# A nanobody against a DUF5615 family PIN-like protein

The nanobody covers a largely helical surface of the DUF5615 family PIN-like protein from Salinibacter ruber, where proline and leucine side chains lie among charged residues. All structures and binding effects here are computed, not measured.

Target sequence: MKVLLDHNIPHGLRDHFPGKHEVYTASYLGWSGYDDSKILSEAAKEGFEVFVTLDSGITEQQALPEREIGVVVLEVHPATPEHLKEAMPLVTESLAETAEENGLTIVGGQQT

Starting nanobody: EVQLVESGGGLVQAGGSLRLSCVASGITLGDKVIAWYRQPPGNERDWVATIYRDETYYADSVKGRFTVSRDNAKNTLYLQMNSLEPEDTATYYCWDHRNKIWGQGTLVTVSS

Numbering runs sequentially along each chain, without an antibody scheme. Every substitution is in the nanobody, and each variant is built on and compared with the baseline, the best design so far.

## 1. Positions 50 and 97

This variant has phenylalanine in place of Thr50 (CDR2) and valine in place of His97 (CDR3). The original residues rest against target Pro89 and Leu90, respectively. Predicted affinity falls. The complex cannot be modelled with confidence; crowding by the phenyl ring is plausible, but either substitution could be responsible.

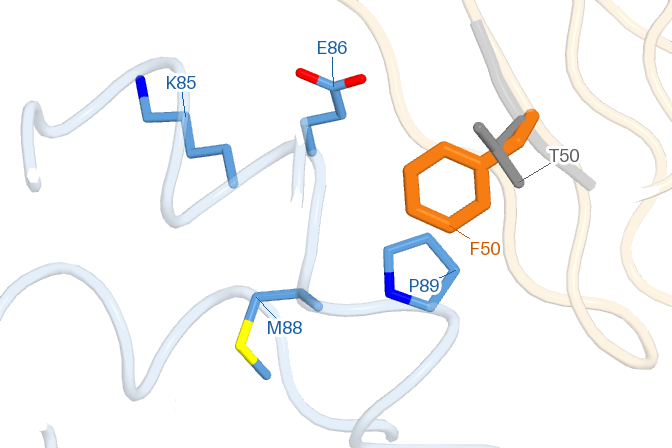
Phenylalanine in place of Thr50, overlaid on the baseline pose near target Glu86 and Pro89, with the old side chain gray, the new orange and target residues blue. In every panel, a dashed line is a polar contact in that particular model; the text goes by what most predictions agree on, which may be fewer bonds.

## 2. Position 58

Histidine goes in place of Tyr58, a CDR2 residue with no consistent target contact. The variant is predicted to bind worse. Its placement is uncertain, and the contacts do not explain why.

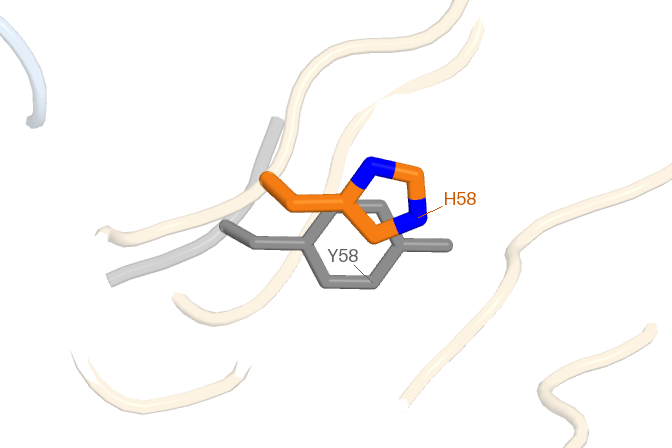
Histidine in place of Tyr58, with no target residue close enough to draw.

## 3. Positions 33 and 59

Asparagine in place of Val33 (CDR1) accompanies histidine in place of Ala59 (CDR2). The valine contacts target Leu90 and Glu93, while the alanine only grazes target Glu82. The result is a predicted loss. No reliable complex emerges, perhaps because a polar amide is a poor partner for leucine, though the histidine may contribute.

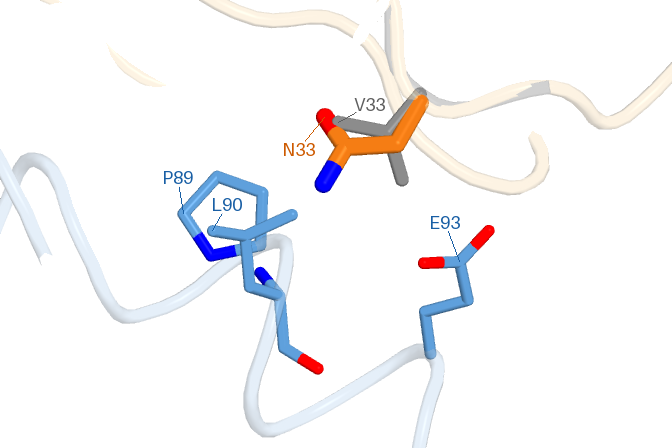
Asparagine in place of Val33, overlaid on the baseline pose near target Pro89, Leu90 and Glu93.

## 4. Positions 33 and 57

Here lysine in place of Val33, beside target Leu90 and Glu93, joins leucine in place of Tyr57 (CDR2), which lies against target Pro89 and hydrogen-bonds to Thr92. The pair is inferior by the score. The binding mode is unresolved; a charge beside leucine or the missing aromatic ring could be costly.

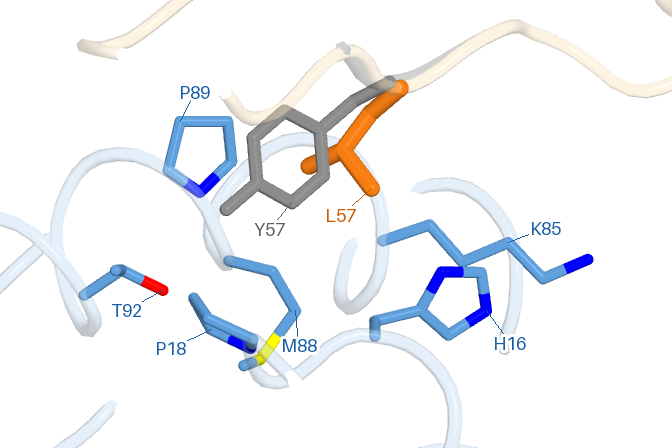
Leucine in place of Tyr57, overlaid on the baseline pose near target Met88, Pro89 and Thr92.

## 5. Position 50

The sole substitution is aspartate in place of Thr50, which touches target Pro89. Predicted affinity is lower. No dependable pose is found, possibly because a carboxylate must shed water against a nonpolar ring that offers nothing in return.

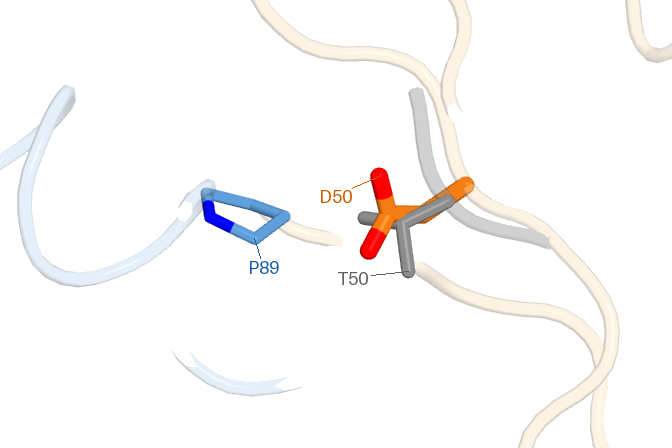
Aspartate in place of Thr50, overlaid on the baseline pose beside target Pro89.

## 6. Positions 33 and 52

Tyrosine in place of Val33, next to target Leu90 and Glu93, comes with histidine in place of Tyr52 (CDR2), which leans on target Thr92 and Glu93. This combination is predicted to bind worse. Its interface is uncertain, with extra bulk at 33 and a smaller ring at 52 both possible causes.

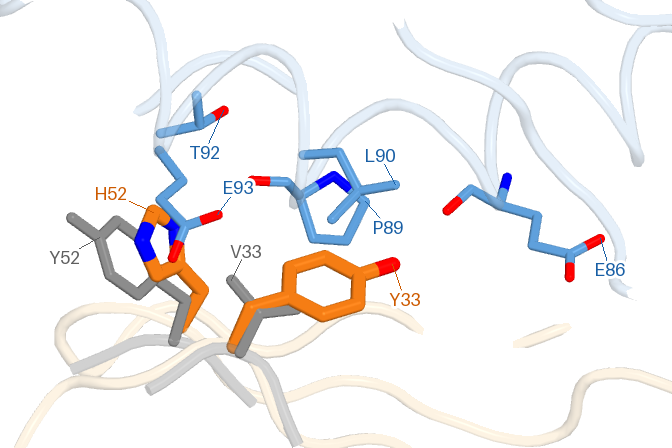
Tyrosine in place of Val33 and histidine in place of Tyr52, overlaid on the baseline pose near target Leu90, Thr92 and Glu93.

## 7. Positions 55 and 57

This variant carries aspartate in place of Glu55 (CDR2), which touches target Pro18, and phenylalanine in place of Tyr57, the partner of target Pro89 and Thr92. Predicted affinity rises, and both substitutions enter the baseline.

Asp55 still meets Pro18. Phe57 gives up the hydrogen bond to Thr92 but contacts target Met88 as well as Pro89, and nanobody Tyr37 now reaches target Gln111. Closer nonpolar packing may help, although this comparison cannot divide the credit.

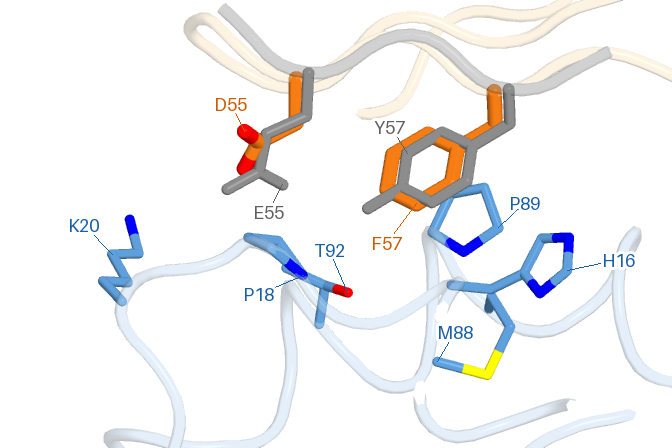
Aspartate in place of Glu55 and phenylalanine in place of Tyr57, near target Pro18, Met88 and Pro89.

## 8. Positions 55 and 58

Glutamate in place of Asp55, at target Pro18, is combined with histidine in place of Tyr58, which has no steady partner. A large predicted loss follows, without a trustworthy pose. The histidine was already unfavorable alone, but the glutamate's share is unclear from this pair.

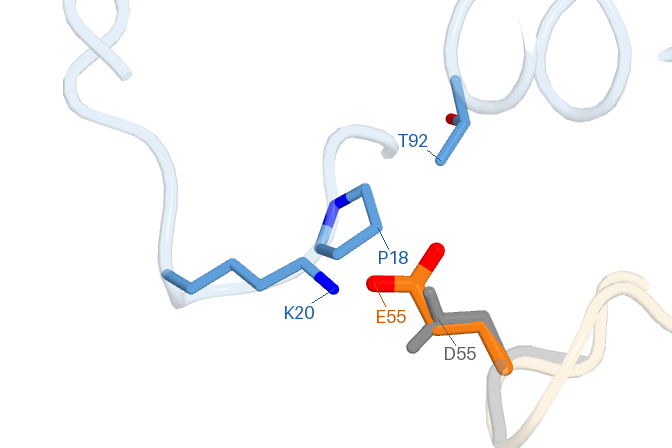
Glutamate in place of Asp55, overlaid on the baseline pose near target Pro18, Lys20 and Thr92.

## 9. Positions 50 and 52

Serine goes in place of Thr50, against target Pro89, and glutamate in place of Tyr52, against target Thr92 and Glu93. Predicted affinity falls steeply. The model cannot settle on a complex. Serine removes a methyl group, and the new glutamate may repel Glu93.

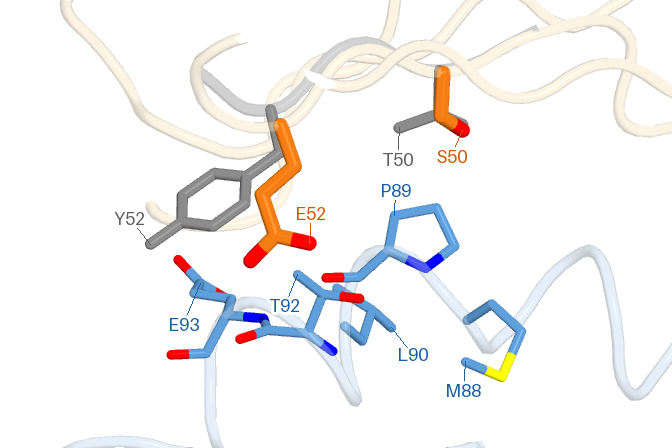
Serine in place of Thr50 and glutamate in place of Tyr52, overlaid on the baseline pose near target Pro89, Thr92 and Glu93.

## 10. Position 55

Glutamate in place of Asp55, the neighbor of target Pro18, is now tested alone. The variant is far inferior by the score and has no well-defined pose. With Phe57 present, the shorter acid therefore matters. Charge is unchanged, so fit or loop shape is the likelier explanation.

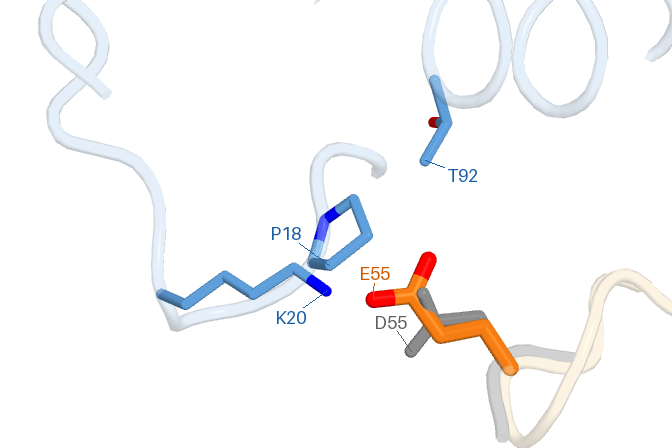
Glutamate alone in place of Asp55, overlaid on the baseline pose near target Pro18 and Lys20.

## 11. Positions 33 and 55

Leucine in place of Val33, at target Leu90 and Glu93, is paired with isoleucine in place of Asp55, at target Pro18. Predicted affinity is much lower. The docking is unreliable, suggesting that added hydrophobic bulk is a poor fit at one or both sites.

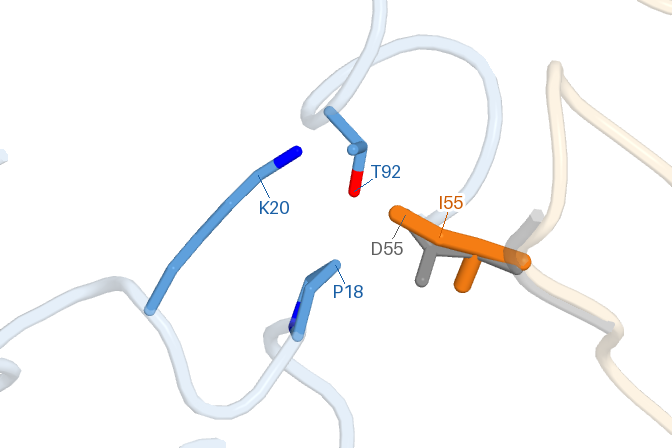
Isoleucine in place of Asp55, overlaid on the baseline pose near target Pro18, Lys20 and Thr92.

## 12. Positions 52 and 57

Phenylalanine in place of Tyr52 removes a hydroxyl near target Thr92 and Glu93, while tyrosine in place of Phe57 adds one near target Met88 and Pro89. The exchange brings a predicted loss. With the interface in doubt, neither hydroxyl can be singled out.

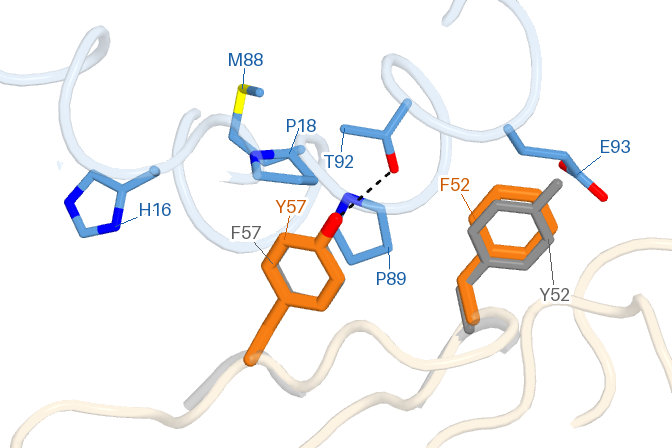
Phenylalanine in place of Tyr52 and tyrosine in place of Phe57, near target Met88, Pro89, Thr92 and Glu93.

## 13. Position 97

Phenylalanine stands in place of His97, which rests on target Leu90. The nanobody is predicted to bind far worse, and its position is uncertain. Although phenylalanine usually pairs well with leucine, this site may depend on histidine's smaller size or polarity.

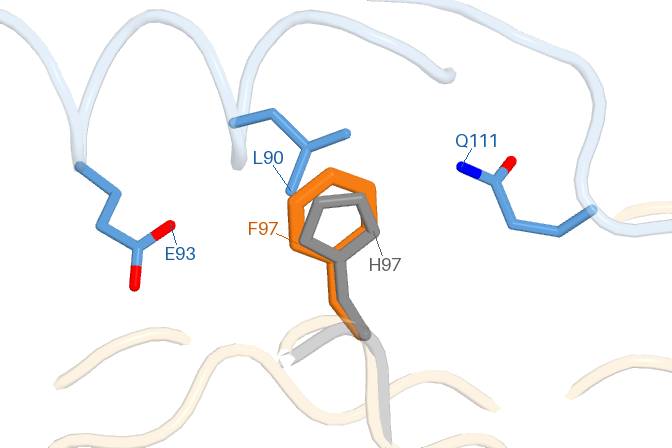
Phenylalanine in place of His97, overlaid on the baseline pose near target Leu90, Glu93 and Gln111.

## 14. Positions 52 and 57

Serine in place of Tyr52, at target Thr92 and Glu93, accompanies leucine in place of Phe57, at target Met88 and Pro89. Predicted affinity falls sharply. No convincing complex forms in the model, plausibly because losing both rings leaves too little surface against the helix.

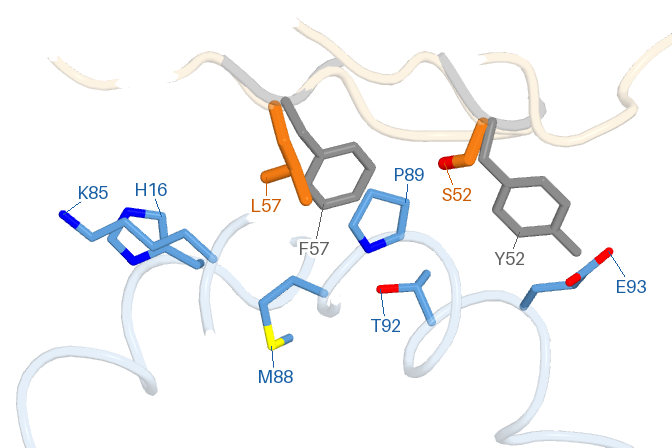
Serine in place of Tyr52 and leucine in place of Phe57, overlaid on the baseline pose near target Met88, Pro89, Thr92 and Glu93.

## 15. Position 57

The substitution is tryptophan in place of Phe57, whose ring touches target Met88 and Pro89. It yields a large predicted gain and joins the baseline.

Trp57 keeps those contacts, extends to target Pro18 and Thr92, and hydrogen-bonds to the backbone of target His16. The backbone of nanobody Tyr58 also gains a hydrogen bond to target Lys85. The indole probably succeeds by pairing a broad face, suited to proline and methionine, with an NH donor that phenylalanine lacks.

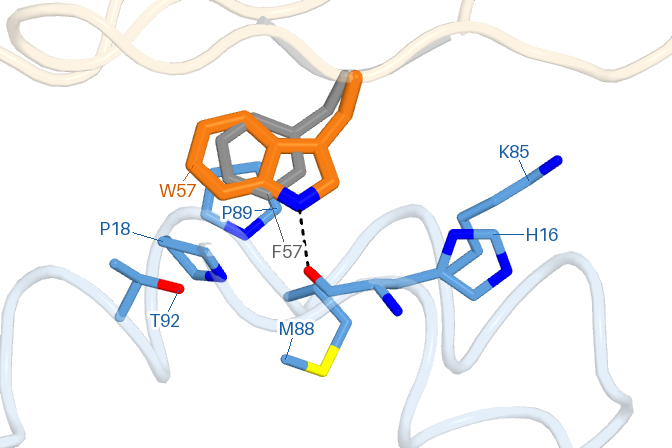
Tryptophan in place of Phe57, among target His16, Pro18, Met88, Pro89 and Thr92.

## 16. Positions 52 and 98

Arginine in place of Tyr52, at target Thr92 and Glu93, comes with tyrosine in place of Arg98 (CDR3). Arg98 initially formed a salt bridge with Glu93 but now only brushes it. The variant is predicted to bind much worse and cannot be placed reliably. A positive charge near Glu93 may not replace the ring's packing, though the change at 98 could also matter.

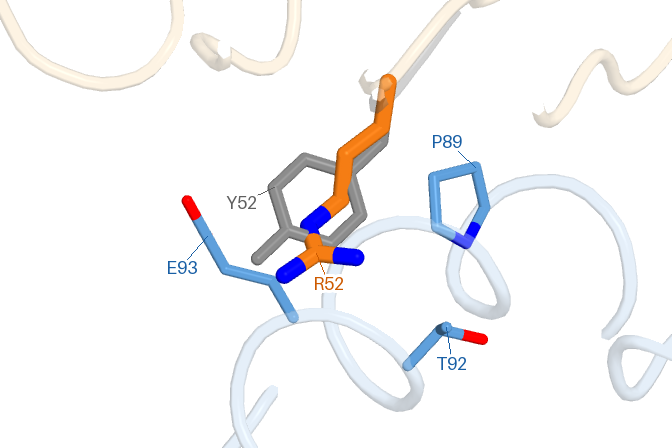
Arginine in place of Tyr52, near target Pro89, Thr92 and Glu93.

## What the predictions favor

The best design is variant 15, with aspartate in place of Glu55 and tryptophan in place of Tyr57. Its predicted affinity is far higher than at the start, and its interface is modelled with confidence.

Final nanobody: EVQLVESGGGLVQAGGSLRLSCVASGITLGDKVIAWYRQPPGNERDWVATIYRDDTWYADSVKGRFTVSRDNAKNTLYLQMNSLEPEDTATYYCWDHRNKIWGQGTLVTVSS

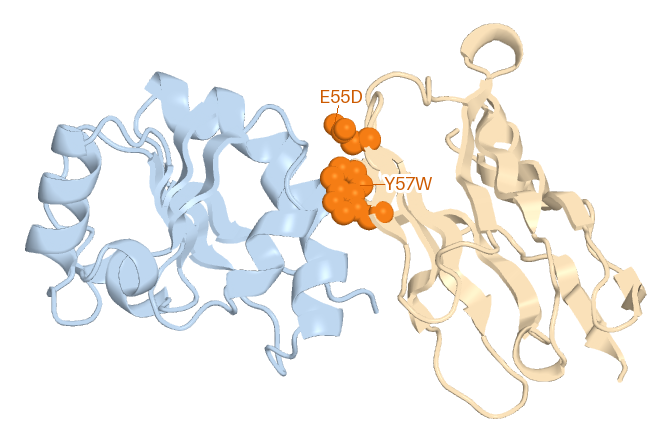
The final complex, with the target pale blue, the nanobody pale orange and side chains differing from the start as orange spheres.

The predictions favor tryptophan at nanobody position 57, bridging the target's His16 and Pro18 region and its Met88 to Thr92 stretch, with the short aspartate at 55 beside Pro18. Compact Val33, Thr50 and His97 cover target Pro89 and Leu90, while aromatic Tyr52 lies on Thr92 and Glu93. The preferences at 33 and 52 are less certain, because neither was changed alone.

The untested framework contacts complete the site. Nanobody Tyr37 hydrogen-bonds to target Glu86 and Gln111, Trp47 rests on Lys85 and Glu86, and Asp60 forms a salt bridge with Lys85 despite the nearby negative charge of Glu82. Nanobody Trp102 and CDR3 Trp95 also contact target Gln111.

The predictions argue against aspartate at 50, a longer acid at 55, histidine at 58 and phenylalanine at 97. More tentatively, they disfavor replacing Val33 or Tyr52, or giving up the aromatic ring at 57.